Recognition of an actinomycete DUF3263 protein by a nanobody

An aspartate in a loop, just beyond the acidic end of a helix, marked the site on the target, a DUF3263 domain-containing protein from Actinomycetes. Two arginines of the starting nanobody converged on it. All structures and outcomes described here were computational predictions, untested by experiment.

Target sequence: MALSQLDLAVLAVERRTFRRRGEKEQAVRDELDLSATRYYQRLNALLDDPEALAADPVLVGRLRRLRDERTAGRDLDVGPAPRGQRDDRQDPPG

Starting nanobody: EVQLVESGGGLVQAGGSLRLSCAASGRTSSIAAMGWFRQAPGKERTFVARIILGNGLTYYADSVKGRFTISRDNAKNTVYLQMNSLKPEDTAIYYCAARPRGSENYEYGYWGQGTQVTVSS

The predicted pose of the binder on its target:
């Protein structure tokens, strides 16, 4: 399956550098119309999508390795990872 | 301050098409997204479509996917809703709305007055 326009936009955000913590979340809200929670749920699902790997193998490969390193650290002392959801059909109305 | 003016509503037979326009004026550089909502008589207002002005990303309600297309003309500060294959259940007042940049808890702060779309069978 080809990636959606939103999936491509999520990858584009991940290519950028953000200097301040709130800056990324504000860009995600302004540019993608997603909450931070919905964004990371979608990113996590996207990283497991073979089409995402095909679209940007270097970025997706790097992000998968970073996630795997967090999971290894998680086995030492953290709670469960967030789960992906179908949240783009439930965008908040005005 | 931002003002939104809708146009293009009217009466159309089922299967027909209409194009709605929403022109924004005022502090339009502060707008992150614009969109369309609709309200049928006696019903709650529901989401139809929206577009992110900076990058053109679009979102649609499931009930209109494949039939409606939202687009923008940034030079005119205007968004359009092309409505094809119209059905009687699309009959509603259609409202344009805009979401400002940088809002933490606000989704849409600016609303137009609405334009009536009536689809006859």
């Amino acid at each position: 399956m080809a990636l959606s326009q939103l999936d491509l936009a999520v990858l584009a955000v991940e290519r950028r550098t953000f200097r301040r913590r709130g800056e990324k979340e504000q860009a995600v809200r302004d540019e993608l119309d997603l909450s931070a929670t919905r964004y990371y749920q979608r990113l996590n699902a996207l990283l497991d999508d073979p089409e995402a790997l095909a679209a940007d193998p270097v970025l997706v490969g790097r992000l998968r390795r970073l996630r795997d390193e967090r999971t290894a650290g998680r086995d030492l002392d953290v709670g469960p990872a967030p789960r992906g959801q179908r949240d783009d059909r439930q965008d908040p109305p005005g | 301050e931002v003002q939104l003016v809708e146009s293009g509503g009217g009466l159309v037979q089922a299967g027909g098409s209409l194009r709605l326009s929403c022109a924004a004026s005022g502090r339009t550089s502060s707008i992150a997204a614009m969109g369309w909502f609709r309200q049928a008589p006696g019903k709650e207002r529901t989401f139809v479509a929206r577009i992110i002005l900076g990058n053109g990303l679009t979102y649609y309600a499931d009930s209109v996917k494949g039939r409606f297309t939202i687009s923008r003309d940034n030079a005119k500060n205007t968004v359009y809703l092309q409505m094809n294959s119209l059905k009687p259940e699309d009959t509603a007042i259609y409202y344009c709305a805009a979401r400002p940049r940088g809002s933490e808890n606000y989704e849409y702060g600016y609303w137009g007055q609405g334009t009536q779309v009536t689809v006859s069978s």

Numbering ran sequentially along each chain, without an antibody scheme. The aspartate, target D33, formed salt bridges with binder R50 in CDR2 and R99 in CDR3. Nearby, binder L57 rested against target Q5, L6 and L32. Each trial introduced mutations into the incumbent, the best binder up to that point.

1. I52→V + E104→K changed a CDR2 isoleucine that lay against target E31 and a CDR3 glutamate that grazed target R29. The variant was predicted to outperform the starting design by a wide margin and became the incumbent. V52 settled against target L32, K104 brushed target Q26 and R29, and binder R50 gained a hydrogen bond to the backbone of target D33. The smaller valine may have improved the fit, or the charge reversal may have suited the acidic site; the trial did not separate them.

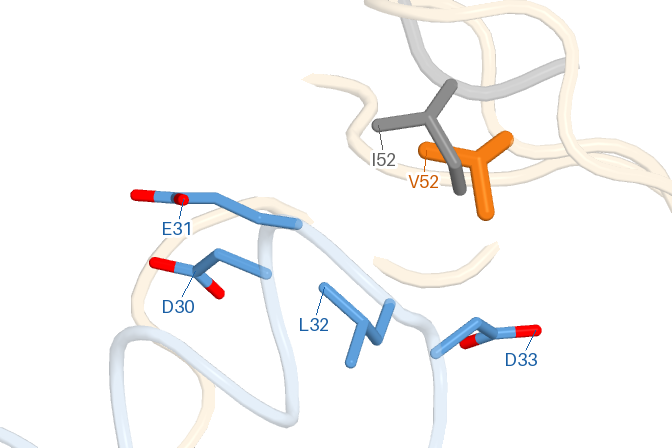
I52→V beside target E31, L32 and D33, with the old side chain gray, the new one orange and target residues blue. In every panel, a dashed line is a polar contact in that particular model; only those that persist from model to model count as bonds in the text.

2. L57→H + Y106→K replaced the CDR2 leucine on target Q5, L6 and L32 and a CDR3 tyrosine that covered target D33, L34 and S35, hydrogen-bonding to the D33 backbone. The pair was predicted to hurt binding severely and was dropped. No reliable pose emerged. Both mutations exchanged a largely nonpolar surface for a more polar one, which probably made burial costlier.

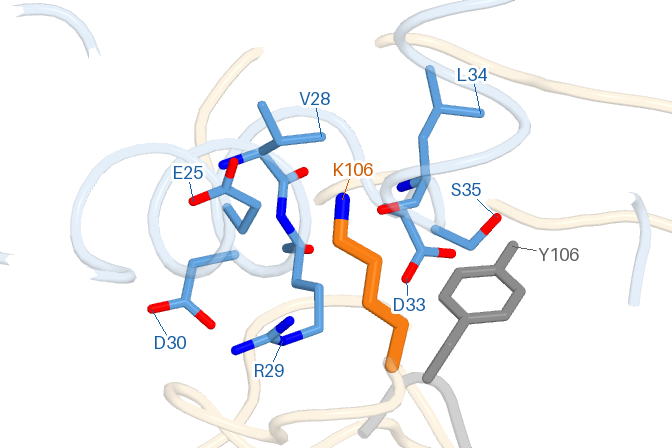
Y106→K overlaid on the earlier pose, near target R29, D33, L34 and S35.

3. Y59→F + G102→A + Y108→R altered three hydrogen-bonding residues: Y59 in CDR2 bonded to the backbone of target L32, while in CDR3 the G102 backbone bonded to target D30 and Y108 to target D33. What this produced was weaker predicted binding, and the incumbent stayed. F59 kept its packing but lacked the bonding hydroxyl, and neither A102 nor R108 held a steady contact. The pose shifted and binder S103 and Y106 lost hydrogen bonds too, suggesting a shared polar network.

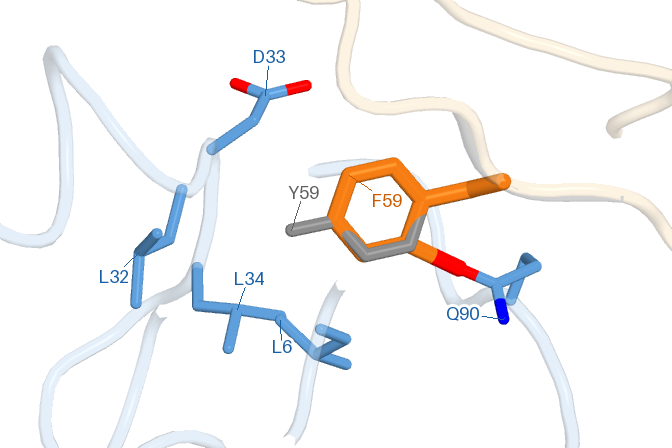
Y59→F near target L6, L32 and L34, with the old binder overlaid on the new pose.

4. A33→S + Y108→S changed a CDR1 alanine that touched target D33 and the tyrosine that hydrogen-bonded to it. Following these mutations, the modelled complex was about equally stable, and the incumbent was retained. Binder S33 gained a hydrogen bond to the aspartate, S108 made no lasting contact, and a shift in pose cost binder S103 and Y106 their hydrogen bonds. The gain may have offset the losses.

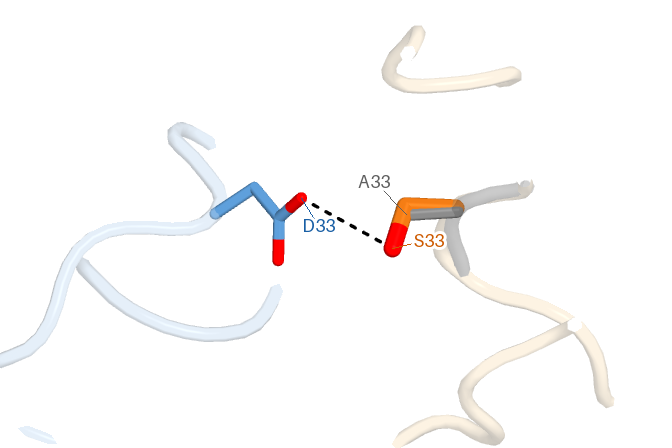
A33→S beside target D33, with the old binder overlaid on the new pose.

5. R101→K + N105→T + Y106→L fell within CDR3, where R101 leaned on target D30, N105 grazed target R29 and Y106 covered target D33 to S35. The change seemed to help predicted binding, and all three mutations were carried forward. K101 and T105 made only glancing contacts. L106 gave up the tyrosine's hydrogen bond but kept its packing partners and added target R29, D91 and P92, while binder F47 and R50 also reached the target's tail. Broader packing was a plausible cause, although the leucine was not tested alone.

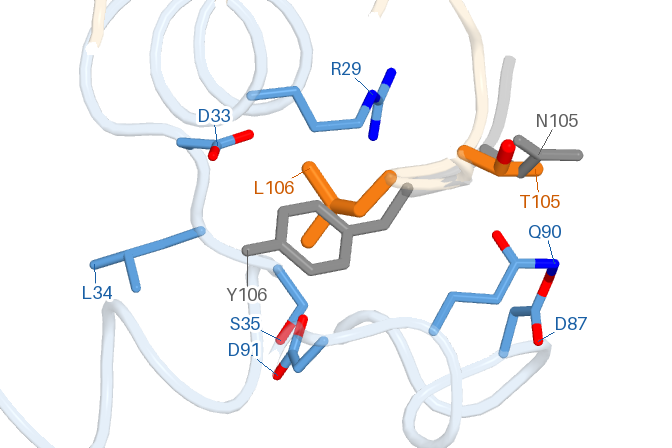
Y106→L + N105→T near target R29, D33, L34, S35 and D91, with the old binder overlaid on the new pose.

6. N55→K + L57→R + G102→A replaced a CDR2 asparagine bonded to the backbone of target E31, the leucine on target Q5, L6 and L32, and the glycine bonded to target D30. The variant was predicted to fall far short of the incumbent and was discarded. It could not be placed with confidence. Added positive charge apparently could not substitute for close fit, even at an acidic site.

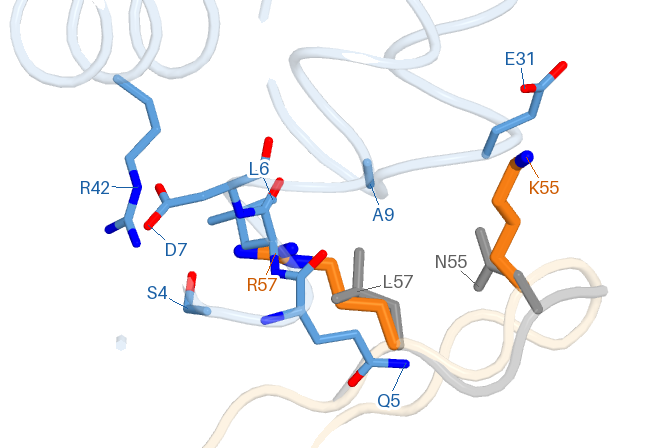
L57→R + N55→K overlaid on the earlier pose, near target Q5, L6 and E31.

7. L57→H + Y59→K changed two CDR2 residues that together covered target Q5, L6, L32 and L34. The mutations greatly harmed predicted binding and were not kept. The pose was too uncertain to yield contacts, but a patch of target leucines would be expected to repay little of the cost of stripping water from histidine and lysine.

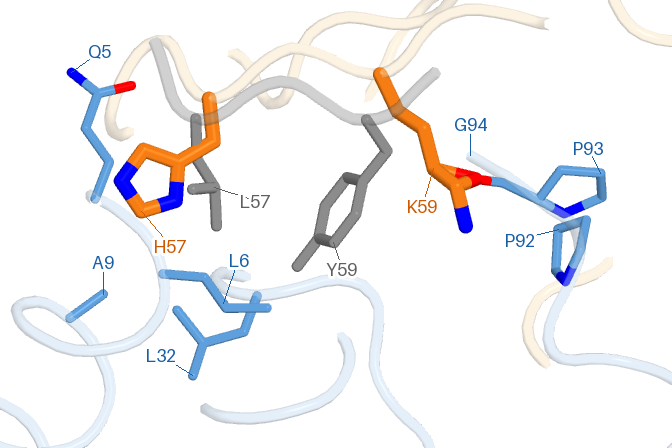
Y59→K + L57→H with target Q5, L6 and L32.

8. L106→G + E107→A trimmed the CDR3 leucine that spanned target R29, D33 to S35, D91 and P92, and a glutamate lying against target Q90. The result was weaker computed binding, so the incumbent stood. G106 only skimmed target R29, A107 only skimmed target P93, and binder S103 lost its backbone bond to R29. Lost packing and a more flexible loop were both reasonable explanations.

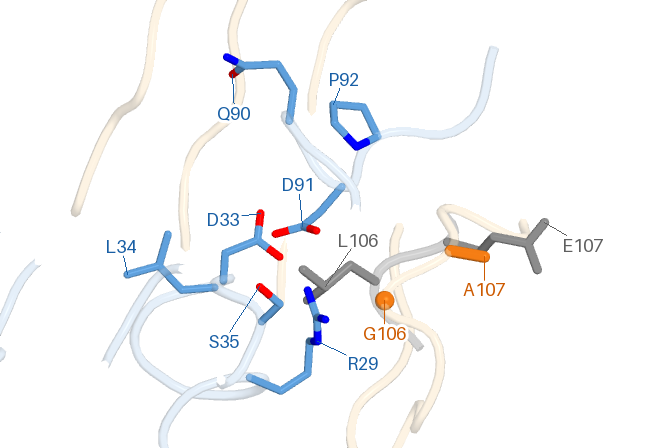
L106→G + E107→A with target R29, L34, S35 and Q90.

9. R99→N + K104→D removed two positive charges from CDR3. R99 had paired with target D33 and bonded to the backbone of target R29, while K104 sat near the like charge of R29. Following the mutations, the predicted complex was far less stable, and the variant was set aside. No dependable pose remained. Losing the salt bridge and adding an acid probably outweighed any relief of repulsion.

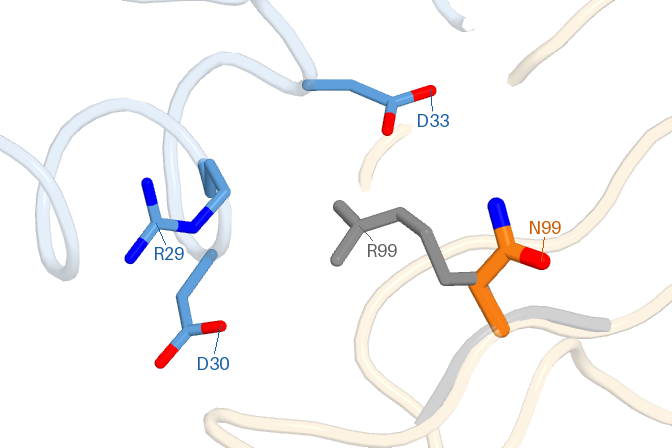
R99→N overlaid on the earlier pose, near target R29, D30 and D33.

10. G102→Q + K104→Y replaced the glycine whose backbone bonded to target D30 and the lysine beside target R29. The change seemed to hurt predicted binding badly and was not adopted. Yet Q102 kept the backbone bond and added another hydrogen bond to D30, and Y104 lightly touched R29. The contacts did not explain the loss.

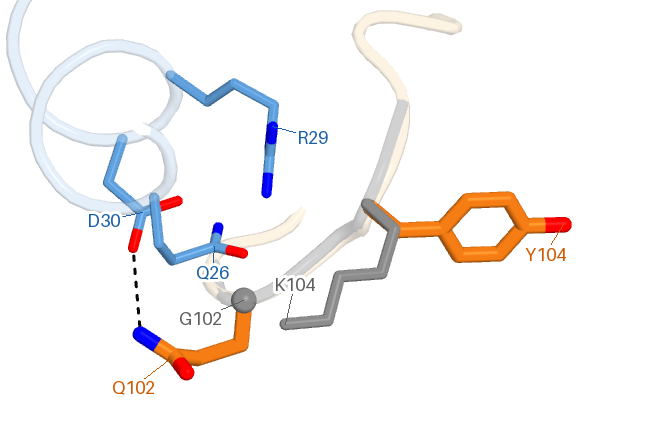
G102→Q + K104→Y with target Q26, R29 and D30.

11. R50→Y + T105→S exchanged a threonine that grazed target R29 and an arginine that formed a salt bridge with target D33, touched P92 and bonded to the backbones of D33 and P93. The variant was predicted to underperform heavily, leaving the incumbent in place. Its position on the target was unresolved. Tyrosine could not supply the arginine's charge, making it the likelier cause, though unproven.

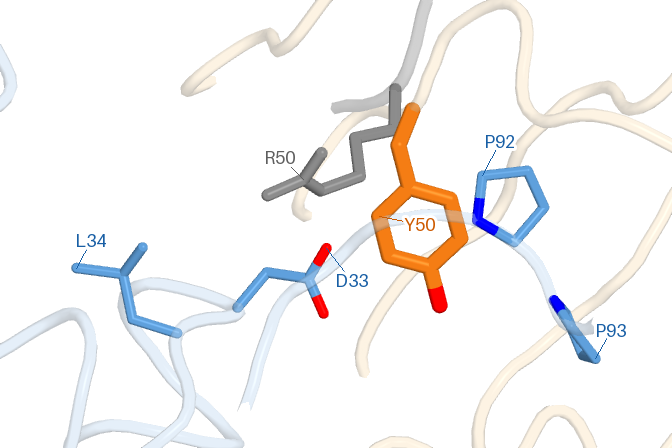
R50→Y with target D33, L34, P92 and P93.

12. V52→L + S103→T enlarged the CDR2 valine, by then resting on target E31, and a CDR3 serine whose backbone bonded to target Q26 and R29. The pair hurt modelled binding and was dropped. T103 preserved both bonds, whereas L52 lay against target L32 and D33, and binder L57 lost contact with L32. The larger residue at 52 may have displaced its neighbour.

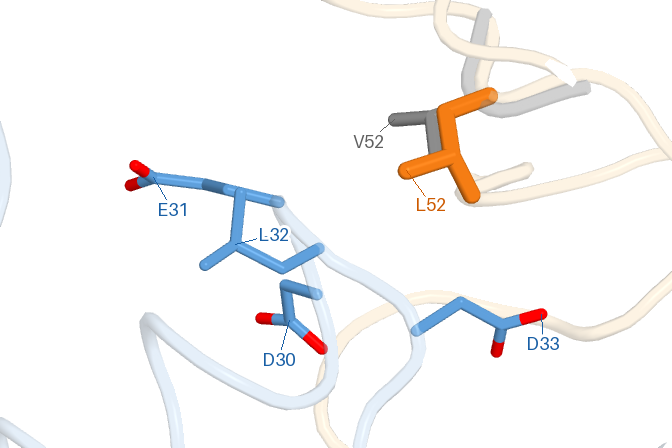
V52→L with target E31, L32 and D33.

13. R50→Y + T58→V + R99→K changed both arginines paired with target D33, plus a CDR2 threonine at the edge of target Q5. This produced much weaker predicted binding, and the incumbent remained. No credible pose was found. As in trial 11, loss of R50 was a suspect, and lysine at 99 retained the charge without arginine's broad hydrogen-bonding group.

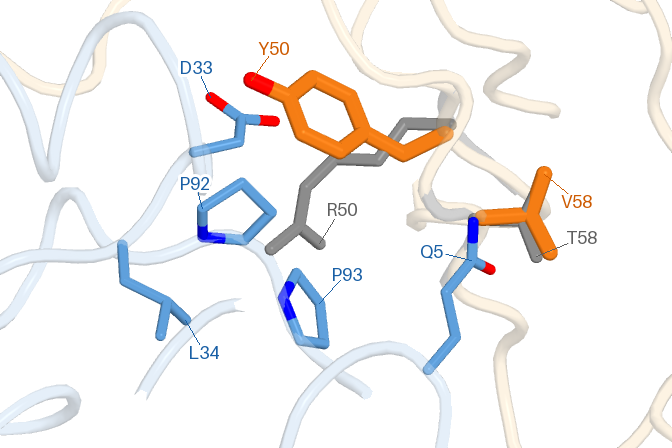
R50→Y + T58→V overlaid on the earlier pose, near target Q5, D33 and L34.

14. G102→Q + S103→I + L106→S altered the CDR3 residues whose backbones bonded to target Q26, R29 and D30, and the leucine over target R29 and D33 to S35. Afterwards the computed complex was less stable, and the mutations were not retained. The backbone bonds survived and Q102 added a bond to D30, but S106 only brushed R29, L34 and S35. Together with trial 8, this suggested that position 106 needed nonpolar bulk.

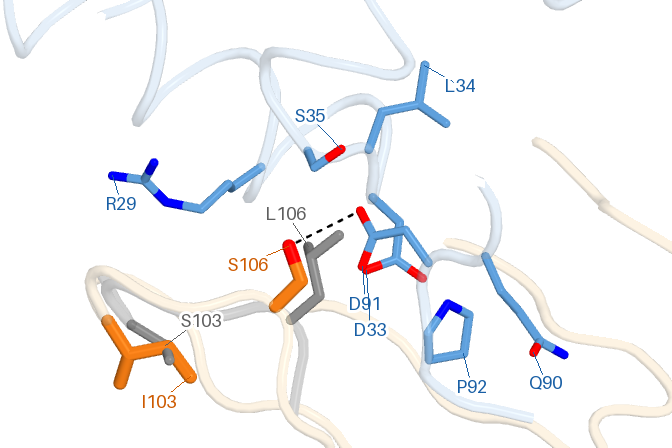
L106→S + S103→I with target R29, D33, L34 and S35.

15. A33→T + S103→T changed the CDR1 alanine, by then only grazing target D33, and the serine bonded through its backbone to target Q26 and R29. The change seemed to help predicted binding, and the variant became the incumbent. Binder T33 both pressed against D33 and hydrogen-bonded to it, and T103 kept the backbone bonds, although binder Y108 lost its bond to D33 and F47 and R50 lost packing on the target's tail. The new contacts pointed to T33, but no variant isolated it.

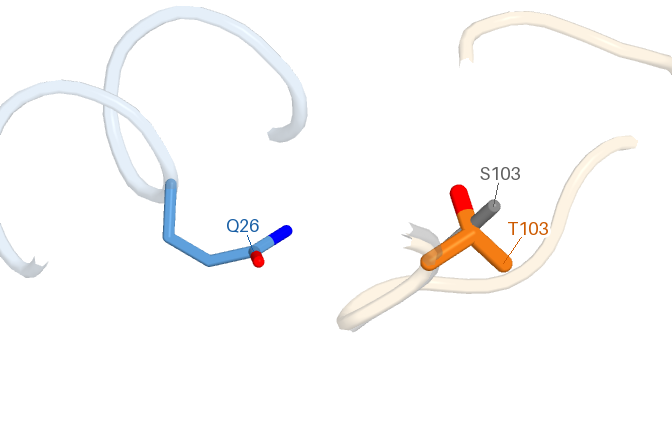
S103→T beside target Q26.

16. V52→P + L57→I + K101→L replaced the valine on target E31, the leucine on target Q5, L6 and L32, and a lysine in slight contact with target D30. The variant was predicted to stand far below the incumbent and was discarded. It had no well-defined pose. Proline may have distorted CDR2, isoleucine may have fitted poorly, or the lost charge may have mattered.

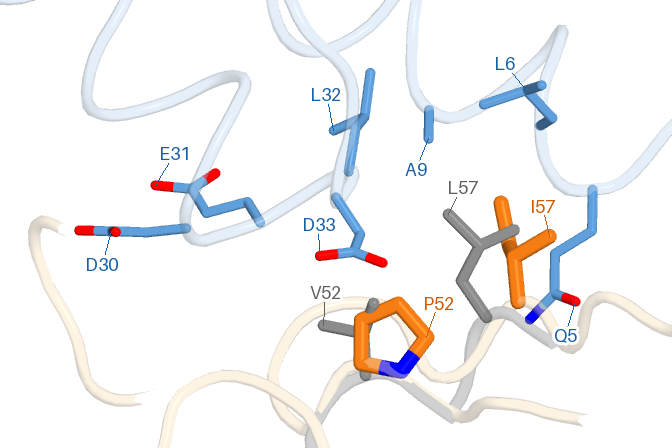
L57→I + V52→P overlaid on the earlier pose, near target Q5, L6, E31 and L32.

17. A32→V + L57→N changed a CDR1 alanine lying against target D30 and the leucine on target Q5, L6 and L32. The pair was predicted to damage binding greatly, and the incumbent was kept. No trustworthy pose resulted. Valine may have crowded D30, and a polar amide was probably a poor partner for the target leucines.

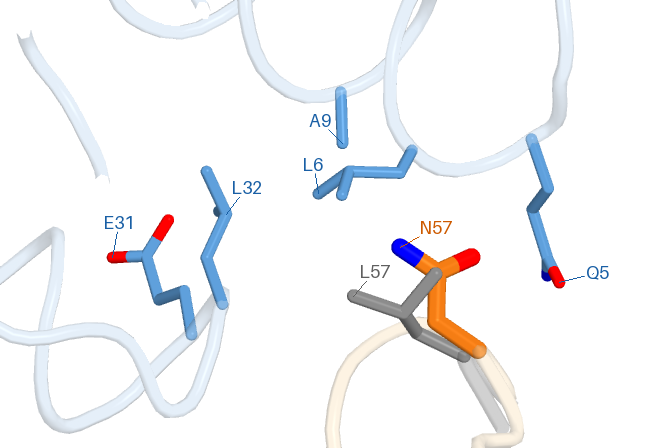
L57→N overlaid on the earlier pose, near target Q5, L6 and L32.

The best design was that of trial 15, carrying A33→T + I52→V + R101→K + S103→T + E104→K + N105→T + Y106→L. It had a confidently modelled interface and was predicted to bind far better than the starting nanobody.

Final sequence: EVQLVESGGGLVQAGGSLRLSCAASGRTSSIATMGWFRQAPGKERTFVARIVLGNGLTYYADSVKGRFTISRDNAKNTVYLQMNSLKPEDTAIYYCAARPKGTKTLEYGYWGQGTQVTVSS

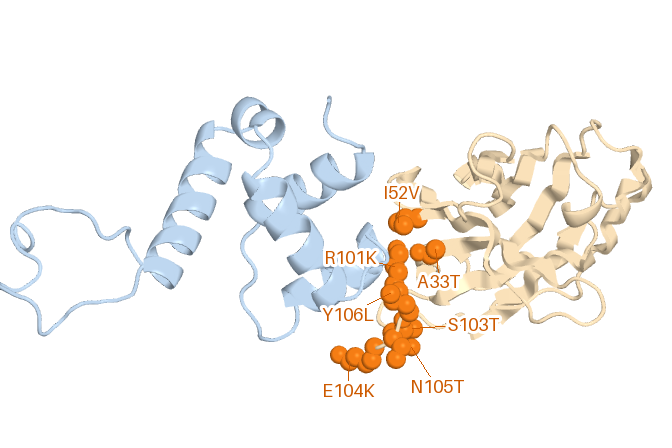
The whole final complex, with the target pale blue, the binder pale orange and side chains that differ from the start as orange spheres.

The predictions favored a binder that surrounded target D33 with arginines at 50 and 99 and a small hydrogen-bonding threonine at 33. They also favored covering the target's leucines with binder L57 and Y59, with a compact valine nearby at 52 and a leucine at 106 across target R29 and D33 to S35. Binder N55 and Y59 bonded to the target's backbone, while the binder's own backbone at 102 and 103 held the end of the helix.

Because mutations always came in groups, the warnings rested on recurring patterns. Every variant that replaced R50, R99 or L57 lost its defined pose, even one with isoleucine at 57. Predicted binding also fell in every variant that replaced Y59 or G102, or put a small or charged residue at 106. Extra positive charge was no general remedy for this acidic site: the predictions favored arginine where it met the aspartate, and well-fitted nonpolar side chains where the target presented leucines.